# A nanobody against an allene oxide cyclase barrel-like domain

A lone phenylalanine, the only aromatic residue at the site, sits in a loop beside strands rich in acidic side chains. This surface belongs to the target, an allene oxide cyclase barrel-like domain-containing protein from candidate-phyla bacteria.

Target sequence: MREVVFALEFRGAAGPVPGSPSERQARSTAPSQTLSPVLGGDGVRARVEPVEGERAVLQSRVERFGDGSFVEDGTIAYGSAGSVTFETLGRGWVGPAPVPGWVVGGVVWTITRGDGAFTGARGIITSNFTVGADGVVIDDHVARLYLP

Starting nanobody: QVQLQESGGGTVQPGGSLKLSCSAAPELIKIVNNMGWFRQAPGQEREFVAGIRWNDGDTYYADSVKGRFTISRDNAMNAVYLQMNSVKAEDTAVYYCAASKRRSMRRSPSRWDYWGQGTQVTVSS

The two are predicted to dock like this:
């Protein structure tokens, strides 16, 4: 298997699931992009810059357990080439951010299925996210995929 | 063939205790990742009560039972238990044992693959 490691910043929103009060559904997108940290004398400056290419689309379902923990499953389409399906490994966590009205969180996903160019994919995706006071989700992924 | 079998249901006074048991077929335990308890009162939808992840014993509870109910497992007996303490009238329901092949714990009944027949718990004076 070959290893592919990459980062993508998704933006989107979450809302209720009709008929399922314990769940929320989320949709986020990420254009083709570079995410480049620059280290210097005044710390770290990071940029997300769009580049030419297709976009990724994430759709997921989330269940919270009332103690700040949650689980999530979903799919990520990486352009037209194919998609992966994932489930939470263990529990995710969400809590108040230092900015009033914002939350931060993180979760680890394991790849359970792939299609197209991702057929037989395995791996882990980490999600590190915020939800701002305006409800906008910013979700930074690092993926480590293993492709046949 | 019966893959999940509940026992231990009955009548209990408010504030009392009751322990439910569920035995799982050995073949089922080899393929599931989560076991748990749901309940259904008359006229209500089936709701999650508690769950346990088979491989590490991590536990999950609905807010309505947290602090009062305890889920546990016995690997040797292929069994899970629900210890119900400080029971209330609203705990009256049919309790179902369930199991799931999913890796993550889910609260939605549609995400669970195997179900027992149910056992009645009645909380009355």
């Amino acid at each position: 298997m070959r290893e592919v490691v990459f980062a993508l910043e998704f933006r989107g929103a979450a809302g209720p699931v009709p008929g399922s009060p314990s769940e929320r559904q989320a949709r986020s997108t990420a254009p083709s992009q570079t995410l480049s940290p620059v280290l210097g004398g005044d710390g770290v400056r990071a940029r997300v810059e769009p580049v030419e290419g297709e976009r990724a689309v994430l759709q997921s379902r989330v269940e919270r357990f009332g103690d700040g923990s949650f689980v999530e499953d979903g799919t990520i389409a990486y352009g037209s080439a194919g998609s992966v399906t994932f489930e939470t490994l263990g529990r995710g966590w969400v809590g108040p951010a230092p900015v009033p009205g914002w939350v931060v969180g993180g979760v680890v996903w394991t790849i359970t299925r792939g299609d197209g160019a991702f057929t037989g994919a395995r791996g882990i995706i980490t999600s590190n996210f915020t939800v701002g006071a305006d409800g906008v989700v910013i979700d930074d992924h690092v993926a480590r995929l293993y492709l046949p | 063939q019966v893959q999940l079998q509940e026992s231990g249901g009955g009548t209990v006074q408010p504030g009392g205790s009751l322990k439910l048991s569920c035995s799982a077929a050995p073949e089922l335990i080899k393929i599931v990742n989560n076991m748990g308890w749901f309940r259904q009162a008359p006229g209500q939808e089936r709701e999650f009560v508690a769950g346990i992840r088979w491989n590490d014993g991590d536990t999950y509870y609905a807010d309505s039972v947290k602090g009062r109910f305890t889920i546990s497992r016995d690997n040797a007996m292929n069994a899970v238990y629900l210890q119900m303490n400080s029971v209330k009238a609203e705990d009256t329901a049919v309790y179902y044992c369930a199991a799931s092949k999913r890796r993550s714990m889910r609260r939605s009944p549609s995400r669970w693959d195997y179900w027992g027949q149910g056992t009645q718990v009645t909380v009355s004076s």

All structures and binding outcomes here were computed, and none was measured. The starting binder had no reliably predicted pose. Each mutant was built on, and compared with, the best design so far, termed the parent sequence. Numbering runs sequentially along each chain and follows no antibody scheme.

## 1. Y60F

Y60F removed the hydroxyl from binder Tyr60 in CDR2, whose contacts were unknown. The mutant's predicted affinity stayed about level with the parent sequence. Its pose remained uncertain, and the mutation was not kept.

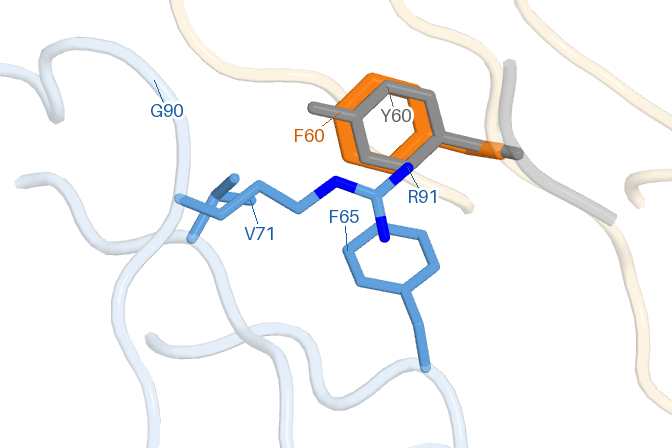
Y60F near target Phe65, Val71, Gly90 and Arg91, with the old side chain gray, the new one orange and target residues blue. These views use one predicted model apiece and draw its polar contacts as dashes; the text goes by what most predictions agree on, which may be fewer bonds.

## 2. M105F

M105F put an aromatic ring in place of binder Met105 in CDR3, which had no established partners. It seemed unfavorable to predicted binding and was dropped. No dependable pose emerged to explain why.

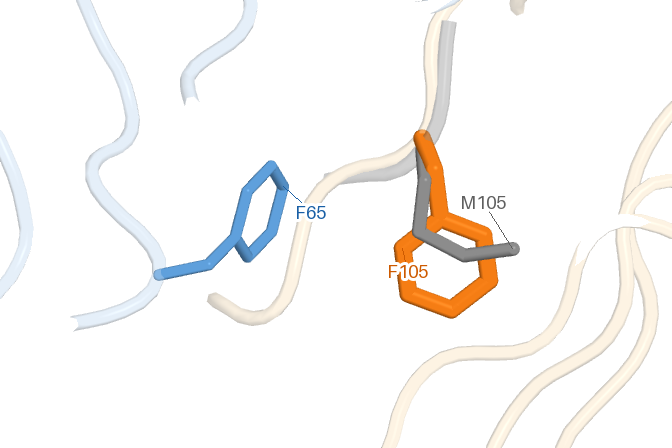
M105F with target Phe65.

## 3. D58S and R106M

These mutations neutralized binder Asp58 in CDR2 and Arg106 in CDR3, neither yet placed on the target. According to the prediction, the mutant bound worse than the parent sequence. Its pose was unresolved, and neither change could be singled out.

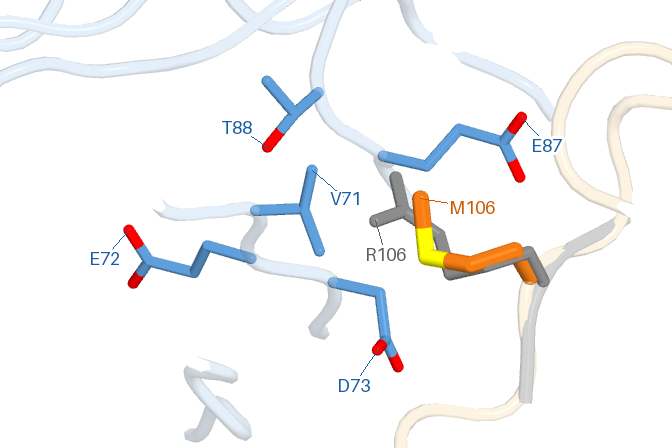
R106M near target Val71, Asp73 and Glu87, with the old binder overlaid on the new pose.

## 4. R106S

R106S alone shortened binder Arg106, still without known contacts, to a small polar residue. Predicted affinity sank below the parent sequence. Losing positive charge may have hurt near an acidic surface, although no reliable pose supported that reading.

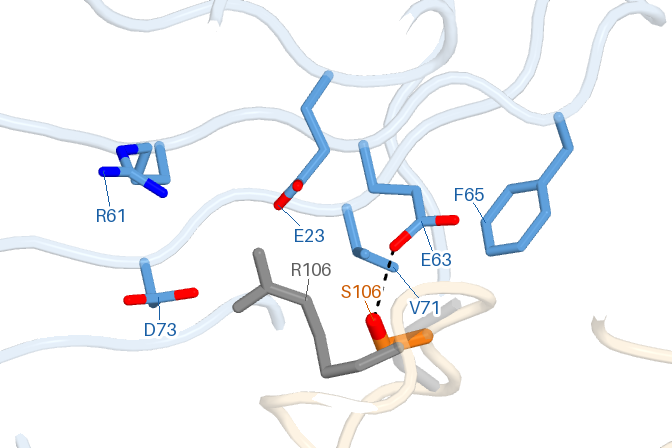
R106S near target Glu23, Glu63, Val71 and Asp73.

## 5. Y60R and S104L

This mutant made binder Tyr60 positive and CDR3 Ser104 larger and hydrophobic; neither had defined partners. The pair appeared detrimental in the model and was discarded. Without a trustworthy pose, the cause stayed open.

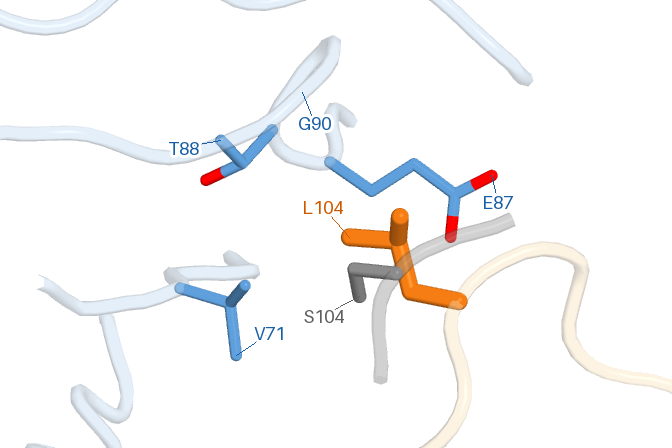
S104L near target Val71, Glu87, Thr88 and Gly90.

## 6. R106E

R106E reversed the charge of the still unplaced binder Arg106. The mutant was predicted to bind less well than the parent sequence, which remained the starting design. Repulsion from the target's carboxylates was plausible, but the pose was again uncertain.

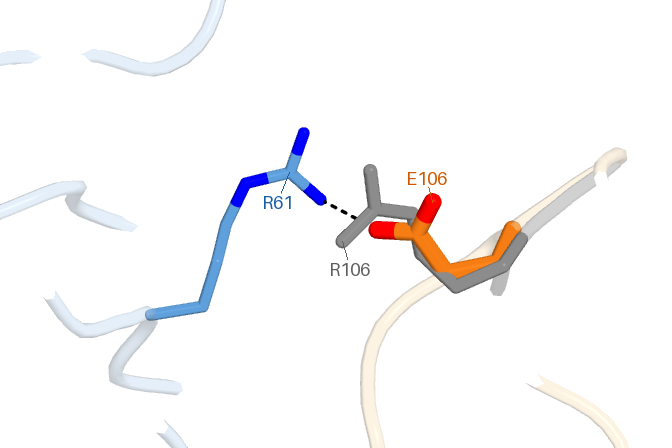
R106E and target Arg61, with the old binder overlaid on the new pose.

## 7. R103I

R103I replaced binder Arg103 in CDR3, which had no assignable contacts, with a branched hydrophobic residue. Predicted affinity rose far above the parent sequence, and the mutation was carried forward.

A credible pose now appeared, with Ile103 packing against target Glu87 and hydrogen bonding to it through the backbone. Because β-branched residues favor extended backbones, isoleucine may have steadied the loop against this target strand.

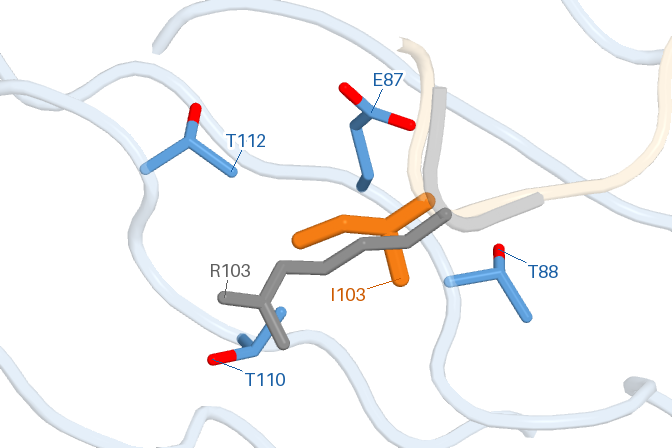
R103I near target Glu87, Thr88, Thr110 and Thr112.

## 8. R107Q and R111N

Two CDR3 arginines were neutralized together. Binder Arg107 had rested against target Ser22 and Phe65, with hydrogen bonds involving its own backbone to Glu63 and the backbone of Arg64. Binder Arg111 had formed salt bridges with target Glu23 and Asp73, while lying near the like-charged Arg61. The pair seemed unfavorable to computed binding and was not retained.

Gln107 kept only the target Glu63 and Phe65 contacts, and Asn111 merely hydrogen bonded to target Glu23. CDR2 also lost contacts with target Phe65 and Arg91. The missing salt bridges were a plausible cost, though the mutations were not separated.

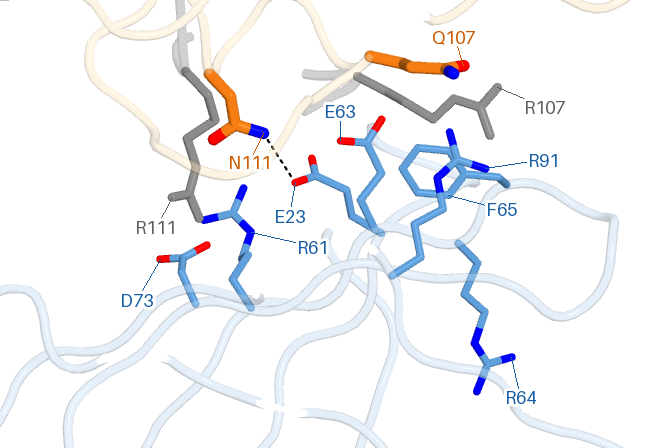
R107Q and R111N near target Glu23, Glu63, Phe65 and Asp73.

## 9. R106F

R106F placed a ring at binder Arg106, which had formed salt bridges with target Glu23, Glu63 and Asp73 and packed against Glu63 and Val71. According to the prediction, this mutant bound better, and it became the parent sequence.

Phe106 lay on target Glu63, Val71 and Asp73. Binder Arg102 gained a salt bridge to target Glu87, and binder Ser104 a hydrogen bond to the target Thr88 backbone. The CDR2 contacts lost in mutant 8 disappeared here too, suggesting they were dispensable. A flat ring covering the valine and the carbon portions of acidic side chains apparently outweighed the lost charge. Methionine, serine and glutamate, tried before R103I, had offered no such surface.

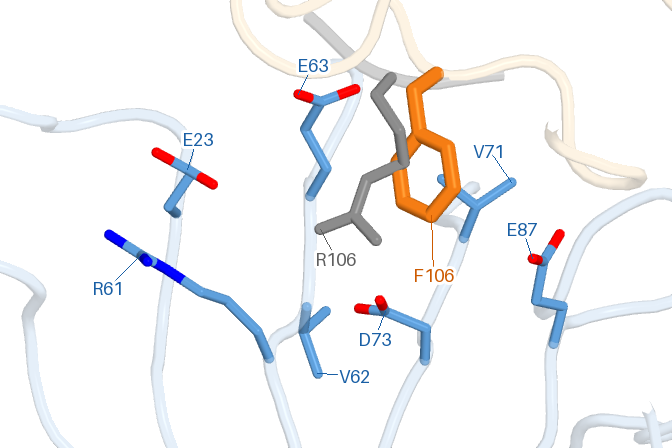
R106F near target Glu23, Glu63, Val71 and Asp73.

## 10. I103L

I103L shifted the branch point of binder Ile103, whose contact was now just its backbone hydrogen bond to target Glu87. Predicted affinity fell below the parent sequence.

Leu103 kept that bond and added packing on the same residue, but binder Arg102 lost its salt bridge there. The decline, despite extra contacts elsewhere, was consistent with a role for β-branching in shaping the loop.

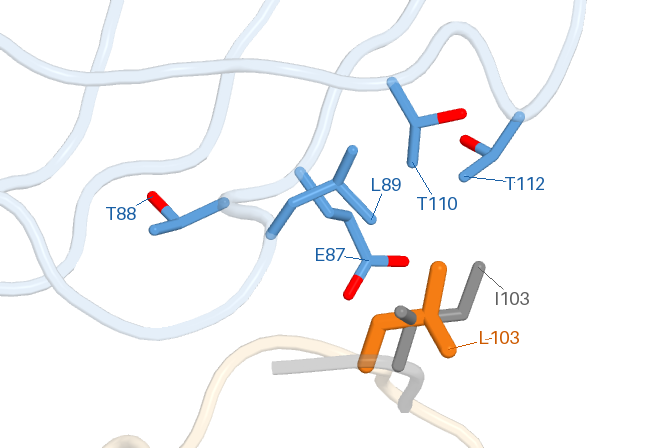
I103L near target Glu87, Thr88 and Leu89.

## 11. I103Y

I103Y introduced a large aromatic residue at binder Ile103, backbone bonded to target Glu87. The change appeared to weaken modelled binding and was set aside.

Tyr103 preserved the bond and packed against target Glu87, Leu89 and Thr110, while the binder's Arg102 salt bridge and Tyr60 contact with target Arg91 vanished. Broader coverage apparently could not replace isoleucine's shape.

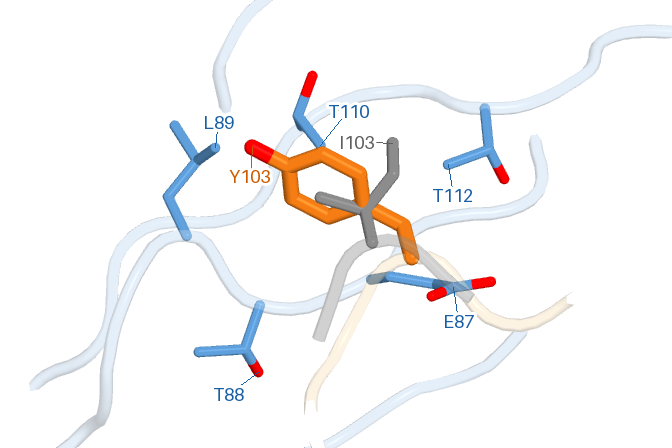
I103Y near target Glu87, Leu89 and Thr110.

## 12. I103H

I103H tried a smaller, polar ring at the same binder position beside target Glu87. The prediction had it binding worse than the parent sequence, so isoleucine stayed.

His103 retained the backbone bond and packed on target Glu87, and binder Phe106 gained contacts. These did not explain the decline, although histidine, like arginine, leucine and tyrosine, lacks a β-branch.

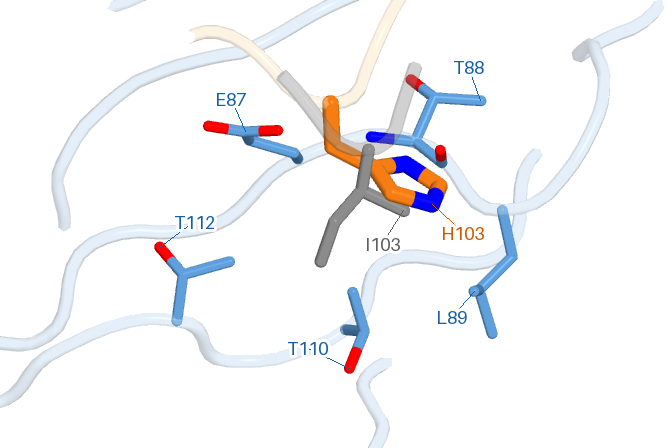
I103H near target Glu87, Thr88 and Thr112.

## 13. M105G and F106K

Binder Met105 had only grazed target Phe65 and Val71, whereas binder Phe106 had lain on target Glu63, Val71 and Asp73. With glycine and lysine in their places, predicted affinity dropped far below the parent sequence.

The pose became unreliable. Glycine may have loosened the loop, and lysine removed the ring's packing surface; either or both could have been responsible.

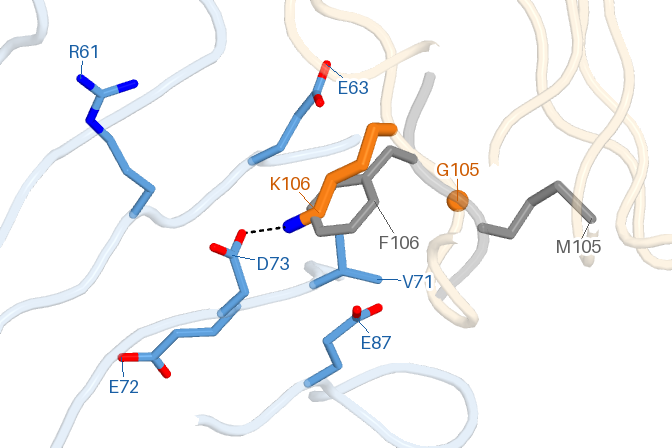
M105G and F106K near target Glu63, Val71 and Asp73.

## 14. S104D

S104D added a negative charge at binder Ser104, which had touched target Val71, bonded through its backbone to Glu87 and hydrogen bonded to the Thr88 backbone. The mutation seemed strongly unfavorable to predicted binding and was rejected.

Asp104 lost the target Thr88 bond and sat close to the carboxylates of target Asp73 and Glu87. Repulsion probably contributed, and regained CDR2 contacts did not compensate. Together with the inconclusive S104L mutant, this suggested a position suited to a small, neutral hydrogen bonder.

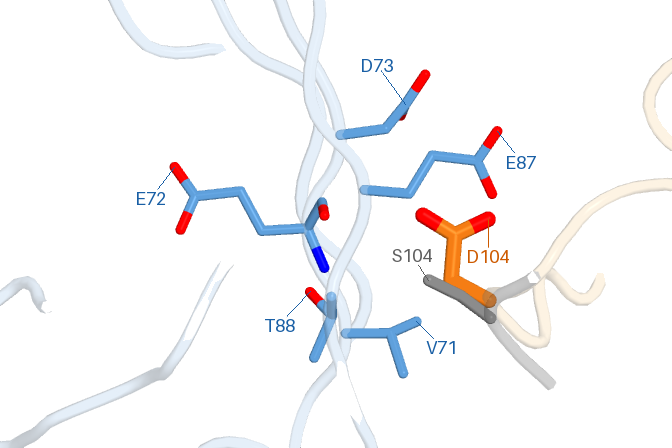
S104D near target Val71, Asp73, Glu87 and Thr88.

## 15. R102H and F106W

R102H altered the binder's CDR3 arginine that had formed salt bridges with target Asp73 and Glu87, while F106W enlarged the ring on target Glu63, Val71 and Asp73. According to the prediction, the mutant bound better than the parent sequence, and both mutations were kept.

His102 only brushed its former partners, but Trp106 extended its packing to target Glu23, Arg61, Val62 and Glu72. The broader indole was a plausible source of the gain, although neither mutation was tested alone.

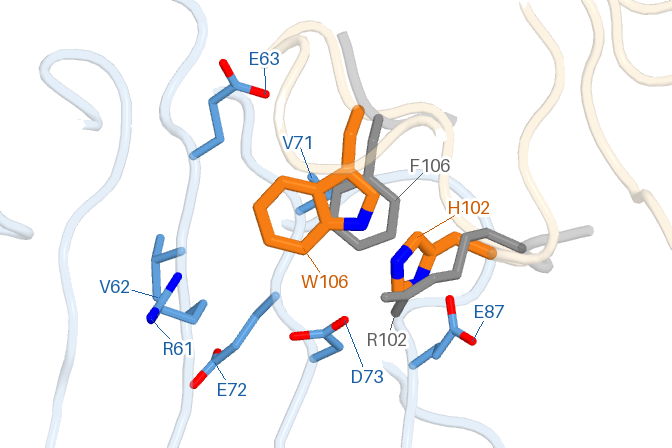
R102H and F106W near target Arg61, Glu63, Val71, Asp73 and Glu87.

## 16. S108K and S110Y

Both binder serines, in CDR3, had hydrogen bonded to target Glu23; Ser108 had also packed against it and made a backbone bond to target Glu63. With lysine and tyrosine substituted, predicted affinity rose above the parent sequence, and the pair was retained.

Both new side chains packed on target Glu23. Lys108 hydrogen bonded to target Ser22, and Tyr110 to target Glu23 and Arg61. Their longer reach probably offset losing the Glu63 bond and binder Trp106's contact with Glu23, but their separate contributions were unknown.

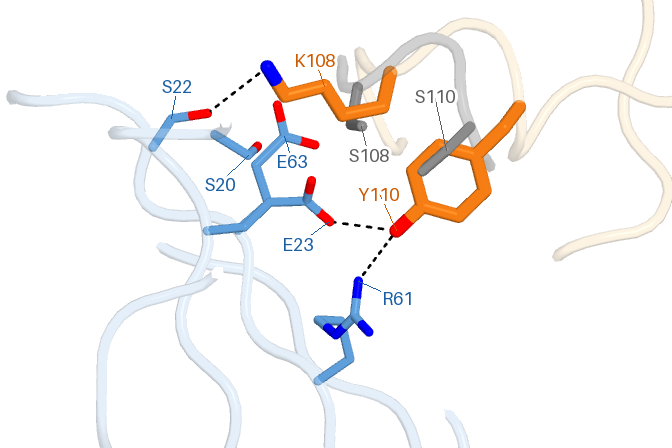
S108K and S110Y near target Ser22, Glu23 and Arg61.

## What the predictions favor

The best design combined R102H, R103I, R106W, S108K and S110Y. It was predicted to bind far better than the start, with a confidently modelled interface.

Final nanobody: QVQLQESGGGTVQPGGSLKLSCSAAPELIKIVNNMGWFRQAPGQEREFVAGIRWNDGDTYYADSVKGRFTISRDNAMNAVYLQMNSVKAEDTAVYYCAASKHISMWRKPYRWDYWGQGTQVTVSS

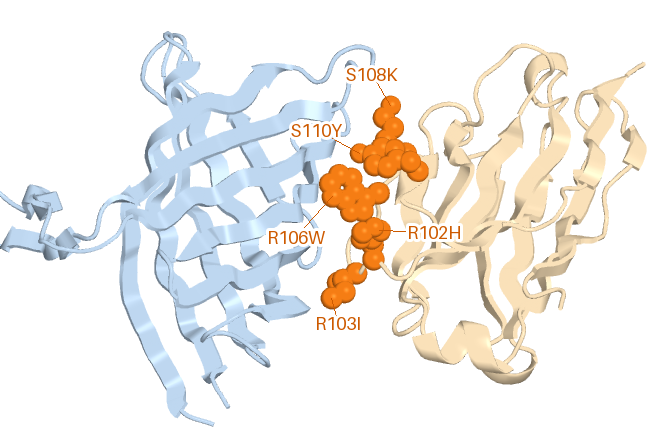
The final complex, with the target pale blue, the binder pale orange and side chains differing from the start as orange spheres.

The predictions favored an interface carried by CDR3. Along target Glu87 and Thr88, they preferred β-branched isoleucine at binder position 103 and small, neutral serine at 104, with binder His102 finally hydrogen bonding to Glu87. Binder position 106 suited a broad aromatic ring lying across target residues 61–63 and 71–73. Longer hydrogen-bonding side chains at binder 108 and 110 together covered target Glu23. Binder Arg107 against target Phe65 and binder Arg111 paired with target Asp73 were best retained.

The models disfavored an acid at binder position 104, the other residues tried at 103, and glycine at 105 combined with lysine at 106. Although the site was acidic, the favored design gave up three arginines, suggesting that loop shape and aromatic packing mattered more than adding positive charge.